The target is a molybdenum cofactor sulfurase middle domain-containing protein from Bacillaceae, with this sequence: MLIGYMKKIVRHPVKSFYGESVQKSKIMEYGLYGDRSHAYLDEKRKGEFLTITQFPEMVRYKARFAGEEFMDEYPKVEIMTPEGKVADWKDEEIIKEIENKSKRKISTIEYSPSHVPLGSIAEEHI

The starting binder is a nanobody: QVQLQESGGGLVQAGGSLRLSCAKSGRTSSIGATGWFRQAPGKEREFVAAIFKSGSSTNYADSVKGRFTILRDKGMNTAYLQMNSLEPEDTAVYYCAAGKALTNADKFYDFWGQGTQVTVSS

Predicted structure:
Amino acid sequence: MLIGYMKKIVRHPVKSFYGESVQKSKIMEYGLYGDRSHAYLDEKRKGEFLTITQFPEMVRYKARFAGEEFMDEYPKVEIMTPEGKVADWKDEEIIKEIENKSKRKISTIEYSPSHVPLGSIAEEHI
Amino acid sequence: QVQLQESGGGLVQAGGSLRLSCAKSGRTSSIGATGWFRQAPGKEREFVAAIFKSGSSTNYADSVKGRFTILRDKGMNTAYLQMNSLEPEDTAVYYCAAGKALTNADKFYDFWGQGTQVTVSS
Repeated sequence: MLIGYMKKIVRHPVKSFYGESVQKSKIMEYGLYGDRSHAYLDEKRKGEFLTITQFPEMVRYKARFAGEEFMDEYPKVEIMTPEGKVADWKDEEIIKEIENKSKRKISTIEYSPSHVPLGSIAEEHI
Repeated sequence: QVQLQESGGGLVQAGGSLRLSCAKSGRTSSIGATGWFRQAPGKEREFVAAIFKSGSSTNYADSVKGRFTILRDKGMNTAYLQMNSLEPEDTAVYYCAAGKALTNADKFYDFWGQGTQVTVSS
């Protein structure tokens, strides 16, 4: 017996960025496919995650997976800036923009589709 | 446990090339990325390059972009660092590292090799 539908699935390819609505997603041991699997690191804090605490404007950046999803690799991660610029999440201009606005040197971290740690997800709920 | 063995280091003249290899053995299913770091005498260890196990994504330090290429042989559990246009400032001990994530931050790499010396003479 059908008892309901999931109207929207929201996942967050990049930690602390605004997420994406999709009609379906693979379910992994850690949750939705690639949820919070990509992040920026704040080098000023010894490589701790860059979050809305350090850079509140992160909530205005939108991230999505652009392409086919595989178990051993992610598709391209596209970012839309608050101003509407679209680029890859590691684009040099995007990195420099984030560094300028946050006043922090940043680097990137990306987990494989099967290795996203549960702690990365749990930190956002506490 | 994972063991990492570097090879291919040595002495080379400026402008020359070397290819480093990192053979991985043991419980390699826990590895998501392989990276190369280097440490020159009196300096802190610095990131060089990293690659996803799948080969789909790479990262490079700005100082080596366009000169170094990280590669992998998925079937052999081996990563390579092709180093071209070598400069005296590339002289260092090069370390292979493995961890779950592709990153330039060394604290996220759980397994490290013993290092291989690269010396670039002018």

All the structures and effects on binding described here are computed predictions, not laboratory measurements.

We begin by changing binder Thr58 to Val, Thr103 to Phe and Lys107 to Gln, numbering each chain sequentially. Predicted binding is greatly reduced, and no reliable complex emerges. Originally, Thr103 hydrogen-bonds to the backbone of target Thr108 and rests against Ile109, while Lys107 forms a salt bridge with target Glu48. Disturbing either could be responsible. The starting design remains the template, our best so far and the basis for the next variant.

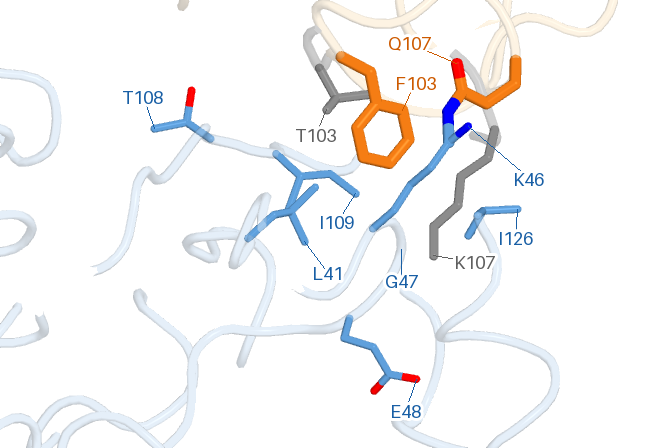
Thr103 to Phe and Lys107 to Gln near target Glu48, Thr108 and Ile109, with old side chains gray, new ones orange and target residues blue. Here and below, any dashes link polar atoms that lie close in one sampled model; a bond that most other predictions lack is treated as absent in the text.

Next come Ala101 to Glu, Leu102 to Glu and Lys107 to Arg. This variant is predicted to bind far worse and cannot be placed with confidence. Ala101 lies against target Ile109 and Tyr111, probably a poor setting for a charge, though the other substitutions may contribute.

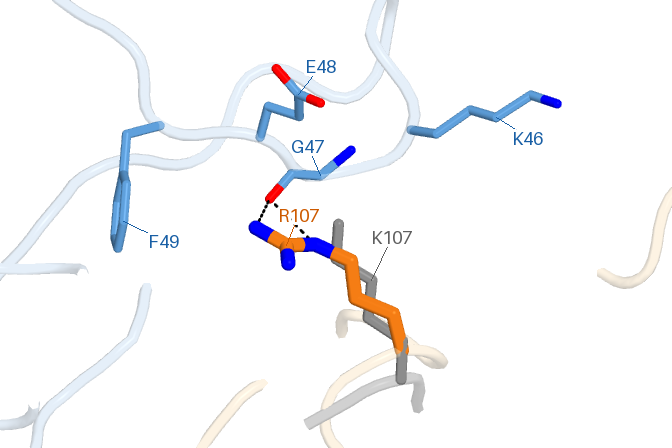
Lys107 to Arg beside target Lys46, Gly47 and Glu48.

With Ser57 to Phe and Phe108 to Met, predicted binding is sharply reduced, and the pose is uncertain. Ser57 hydrogen-bonds to target Lys90 in the template, and Phe108 covers target Leu41 and Ile109, so the cost may lie in losing the hydroxyl, the ring or both.

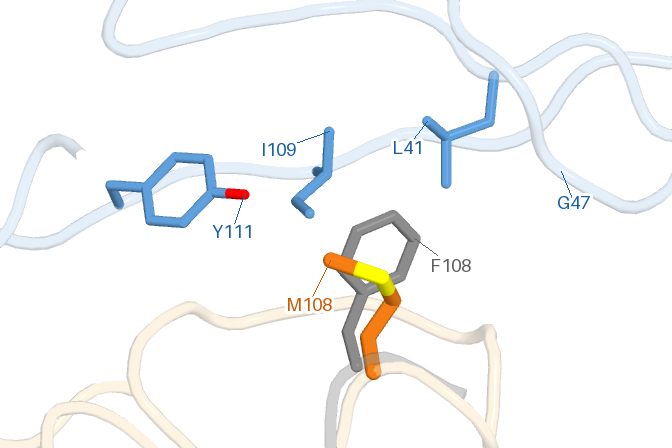
Phe108 to Met, overlaid on the template's pose, near target Leu41 and Ile109.

Changing Leu102 to Tyr and Thr103 to Glu greatly reduces predicted binding, leaving no dependable pose. Leu102 pairs with target Glu110 through their backbones, which tyrosine could also do. Suspicion therefore leans toward position 103, where a charge would meet the target's nonpolar Ile109.

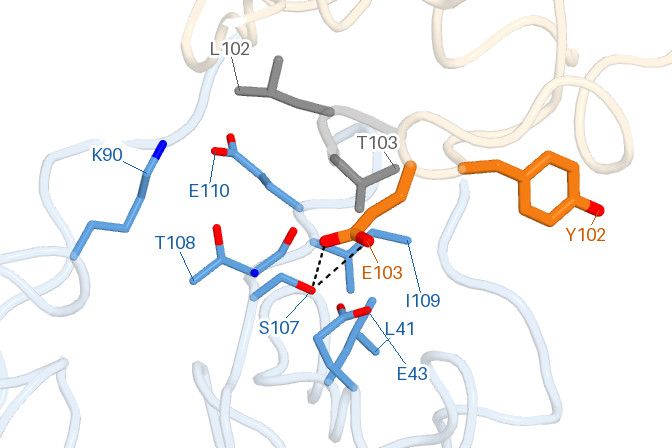
Leu102 to Tyr and Thr103 to Glu along target Thr108, Ile109 and Glu110.

Now take Ser54 to Arg, Ser56 to Thr and Ala101 to Val. The variant is predicted to bind worse. Thr56 gains a hydrogen bond to target Glu73, and Val101 keeps alanine's partners. Arg54, however, gives up serine's bond to the backbone of target Asp72 and finds no lasting replacement, which may explain the decline.

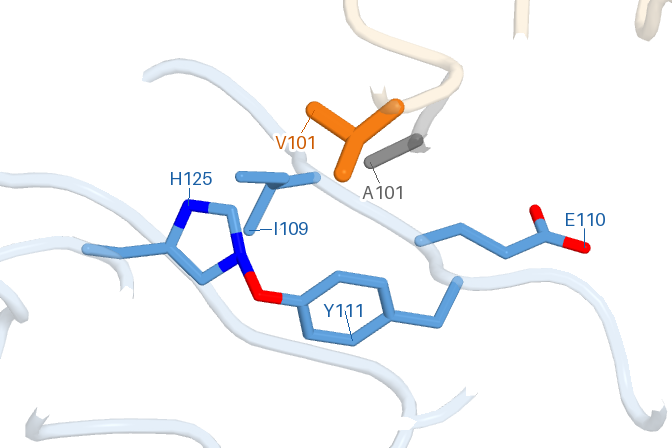
Ala101 to Val beside target Ile109 and Tyr111.

Ser56 to Ile, on its own, leaves predicted binding essentially unchanged. Either side chain leans on target Glu73, suggesting that the hydroxyl is dispensable here. We keep the template.

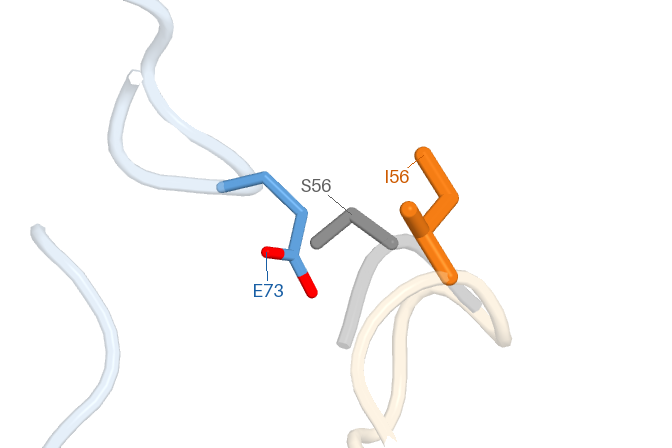
Ser56 to Ile next to target Glu73.

The next variant combines Lys53 to Gly, Ser54 to Thr and Phe108 to Tyr. Predicted binding is improved, and this becomes the template. Tyr108 keeps a ring against target Leu41 and Ile109 and adds a hydrogen bond to the backbone of target Gly47. Thr54 preserves the bond to target Asp72, and position 53 has no stable contact either way. The tyrosine hydroxyl is an attractive explanation, but it is not tested alone.

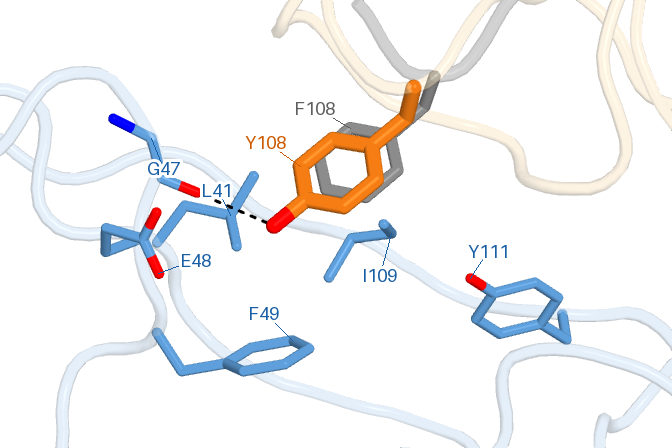
Phe108 to Tyr among target Leu41, Gly47 and Ile109.

From there we change Phe52 to Ser and Gly53 back to Lys. The result is predicted to bind better, and both substitutions are carried forward. Phe52 had been lying against target Glu110, Tyr111 and Ser112, yet neither new residue makes a steady contact. Instead, hydrogen bonds appear nearby, from binder Ser56, Ser57 and Asn59 to target Glu73, Glu110 and Thr108 respectively, while Thr54 loses its bond to target Asp72. Perhaps removing the ring lets this loop, CDR2, settle differently.

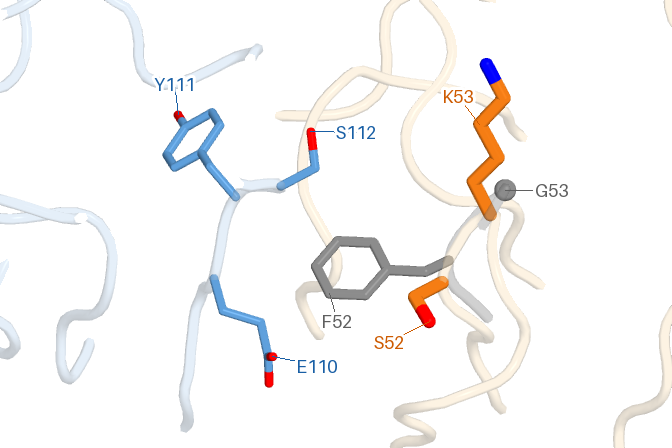
Phe52 to Ser and Gly53 to Lys, with target Glu110, Tyr111 and Ser112.

Ser57 to Asp with Leu102 to Met reduces predicted binding. Met102 retains the backbone pairing. Asp57 forms a salt bridge with target Lys90, but brings a negative charge close to target Glu110, serine's former partner. Binder Asn59 also loses its bonds to target Lys90 and Thr108, and binder Asp62 its salt bridge with target Lys105.

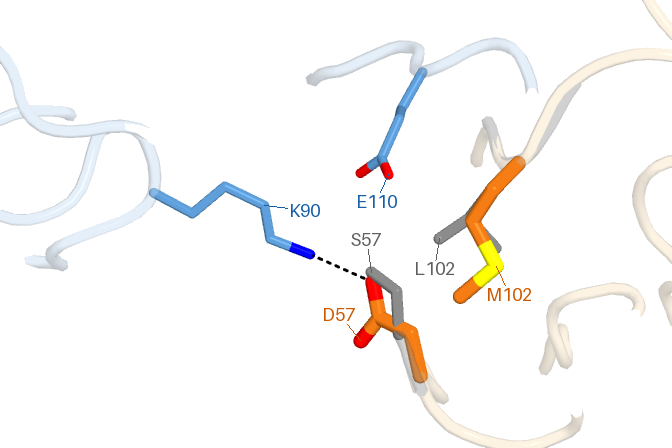
Ser57 to Asp and Leu102 to Met near target Lys90 and Glu110.

What about Ser57 to Thr alone? Predicted binding is reduced. Threonine only grazes target Lys90 and Glu110, the hydrogen bond to Glu110 is gone, and the same Asn59 and Asp62 contacts disappear. Even an added methyl group seems to disturb this polar network.

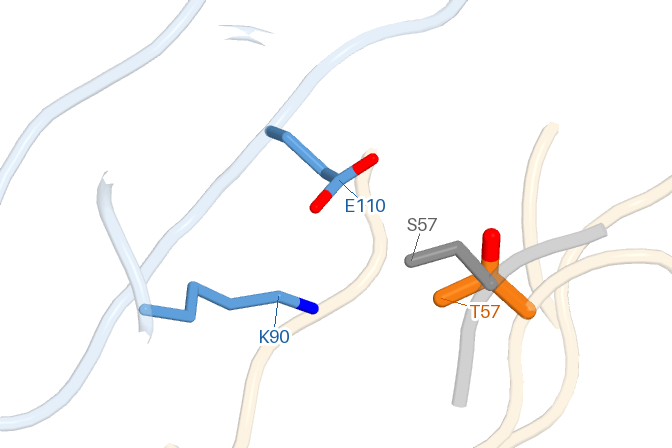
Ser57 to Thr beside target Lys90 and Glu110.

A variant carrying Ser30 to Met and Ser57 to Phe is predicted to bind worse. Position 30 hardly reaches target His115 before or after. The likelier cause is Phe57, which trades the bond to target Glu110 for glancing contact with that residue, Glu73 and Tyr74.

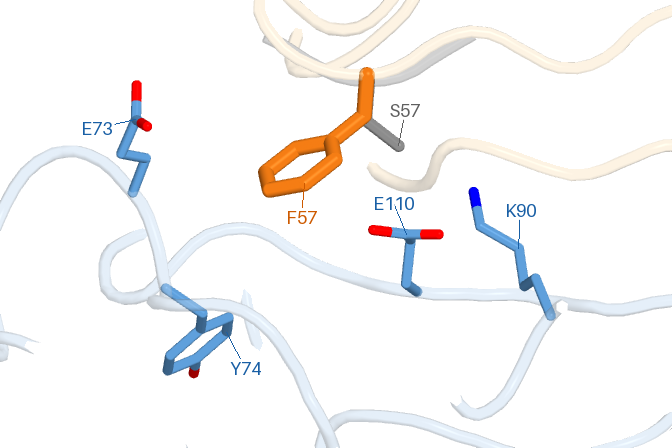
Ser57 to Phe near target Glu73, Tyr74 and Glu110.

When we change Ser56 to Thr, Ala101 to Pro and Tyr108 to Asp, predicted binding is greatly reduced, with no trustworthy pose. Proline might distort the backbone next to binder Leu102, and aspartate offers the target's Leu41 and Ile109 a charge in place of a ring.

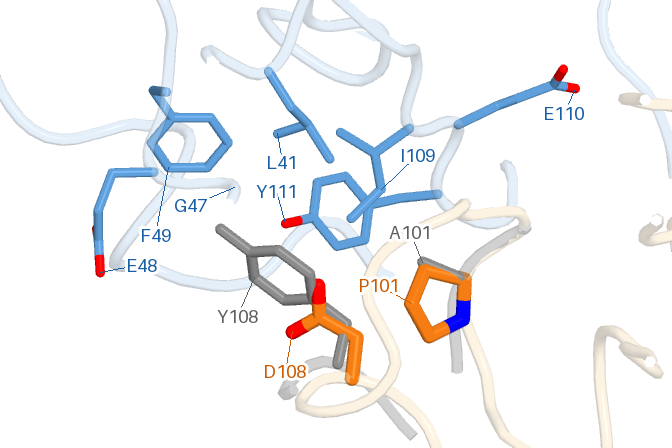
Ala101 to Pro and Tyr108 to Asp with target Leu41, Ile109 and Tyr111.

Ser57 to Leu, Ala101 to Val and Tyr108 to Phe together give a variant predicted to bind much worse. Its placement is unresolved, but it lacks the hydroxyls at 57 and 108, positions that bond to target Glu110 and Gly47 in the template. Valine's share is unknown.

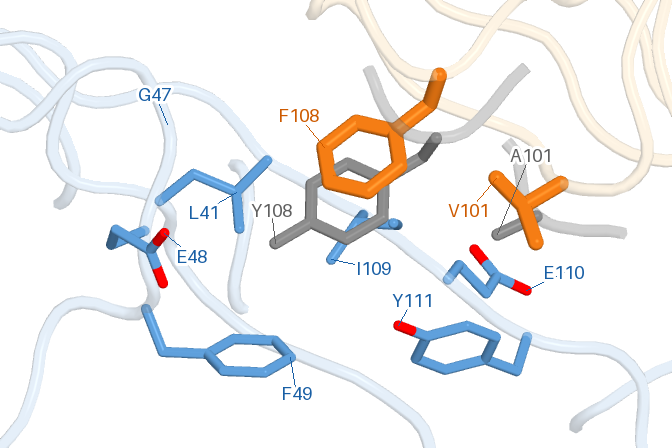
Tyr108 to Phe and Ala101 to Val near target Gly47, Ile109 and Tyr111.

For Ser30 to Ala, Ser57 to Trp and Leu102 to Phe, predicted binding is strongly reduced. Ala30 stays peripheral and Phe102 keeps the backbone pairing. Trp57 loses serine's bond to target Glu110, and the bonds from binder Asn59 and Asp62 go too, again suggesting that bulk fits poorly at 57.

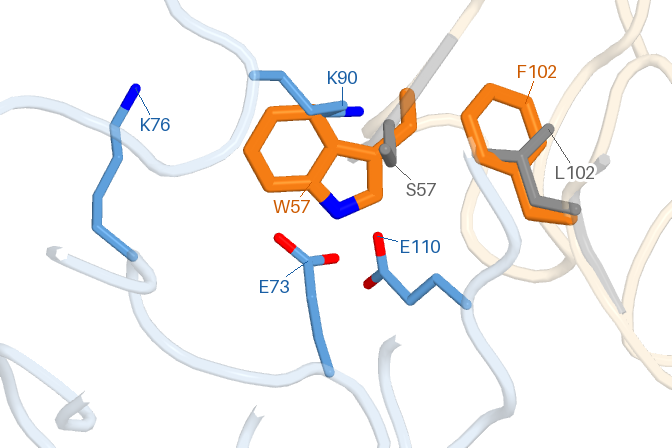
Ser57 to Trp and Leu102 to Phe near target Glu73, Lys90 and Glu110.

With Ser30 to Gly, predicted binding is about unchanged, and the template stays. Only a faint contact with target His115 is lost, so this side chain probably contributes little.

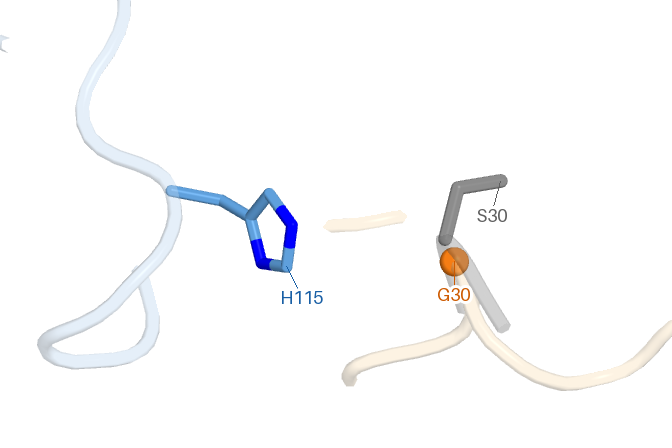
Ser30 to Gly near target His115.

Then we change Thr103 to Met. The variant is predicted to bind far worse and has no convincing pose. Here the effect belongs to one position. Like phenylalanine and glutamate earlier, methionine is larger than threonine and lacks its hydroxyl, so it probably cannot both bond to target Thr108 and fit against Ile109.

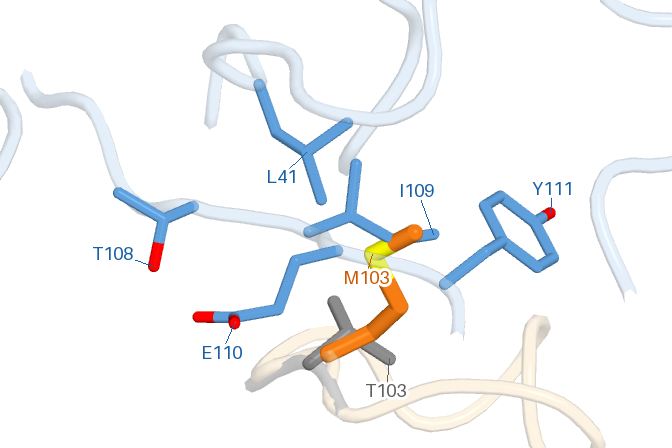
Thr103 to Met, overlaid on the template's pose, beside target Thr108 and Ile109.

Gly32 to Phe, in CDR1, improves predicted binding and joins the template. Glycine had no consistent contact, whereas the ring lies across target Glu110, Tyr111, Ser112 and Pro113, much of the surface that binder Phe52 once covered. This apparently outweighs lost packing of binder Lys100 on target Tyr111 and of binder Leu102 on target Glu110.

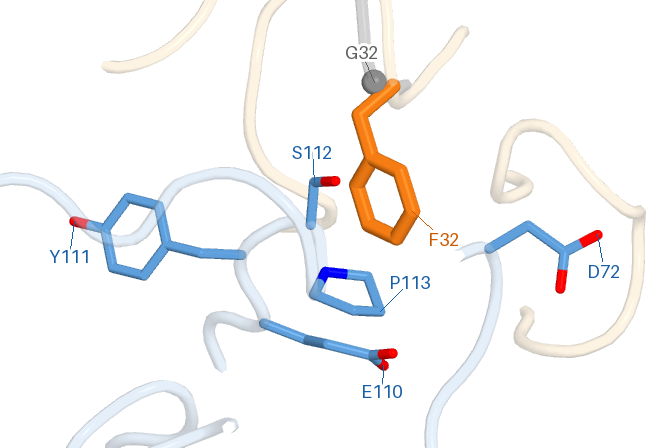
Gly32 to Phe with target Glu110, Tyr111, Ser112 and Pro113.

Combining Phe32 to Trp, Ala101 to Thr and Tyr108 to Asp reduces predicted binding. Trp32 and Thr101 keep their predecessors' packing, and Trp32 adds a bond to the backbone of target Asp72. Asp108, though, loses target Leu41 and Gly47 and scarcely meets Ile109, making it the likeliest cause. Some contacts form elsewhere, but binder Thr103 loses its bond to target Thr108, and binder Lys65 its salt bridge with target Glu92.

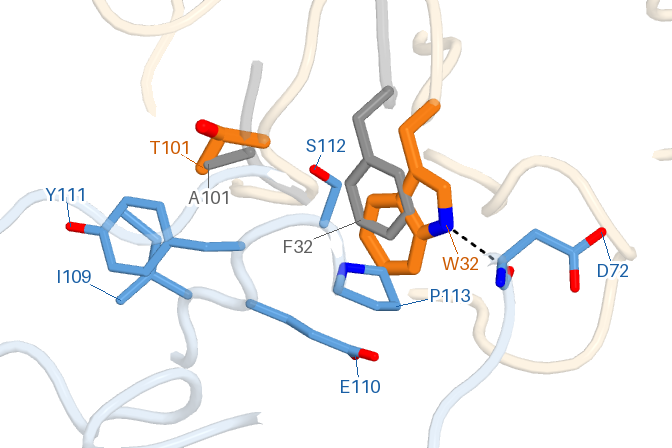
Phe32 to Trp and Ala101 to Thr near target Asp72, Ile109, Tyr111 and Pro113.

The best design overall thus carries Gly32 to Phe, Phe52 to Ser, Ser54 to Thr and Phe108 to Tyr. It is predicted to bind far better than the start, with a confidently modelled interface. Its sequence is: QVQLQESGGGLVQAGGSLRLSCAKSGRTSSIFATGWFRQAPGKEREFVAAISKTGSSTNYADSVKGRFTILRDKGMNTAYLQMNSLEPEDTAVYYCAAGKALTNADKYYDFWGQGTQVTVSS

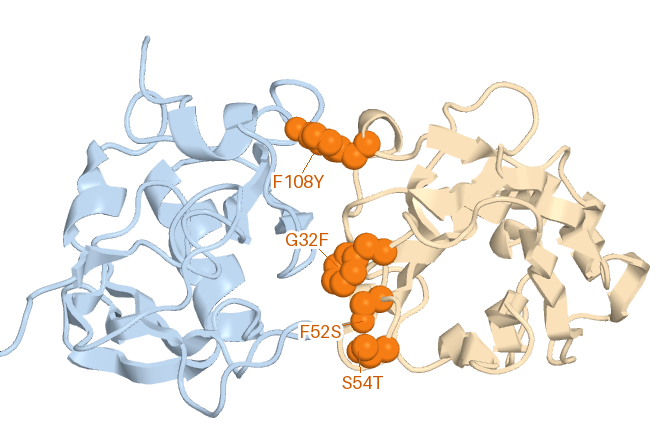
The whole final complex, with the target pale blue, the binder pale orange and side chains that differ from the start as orange spheres.

So what does this target want? The predictions favor a binder centered on the target strand from Ser107 to Glu110. In CDR3, that means a small Ala101 against target Ile109 and Tyr111, backbone pairing from position 102 to target Glu110, and threonine at 103 bonding to target Thr108. Aromatic rings are favored on either side: Tyr108 over target Leu41 and Ile109, reaching Gly47, and Phe32 over target Glu110 to Pro113.

Around this core, the predictions favor small serines at 52 and 57, the latter bonding to target Glu110, with Asn59 reaching target Lys90 and Thr108. Binder Asp62, Lys65 and Lys107 complement the charges of target Lys105, Glu92 and Glu48. Positions 30 and 56 appear more forgiving. The predictions argue against enlarging Ser57 or Thr103 and, less directly because those substitutions came in combinations, against acidic side chains at 101 or 108, facing the target's nonpolar patch.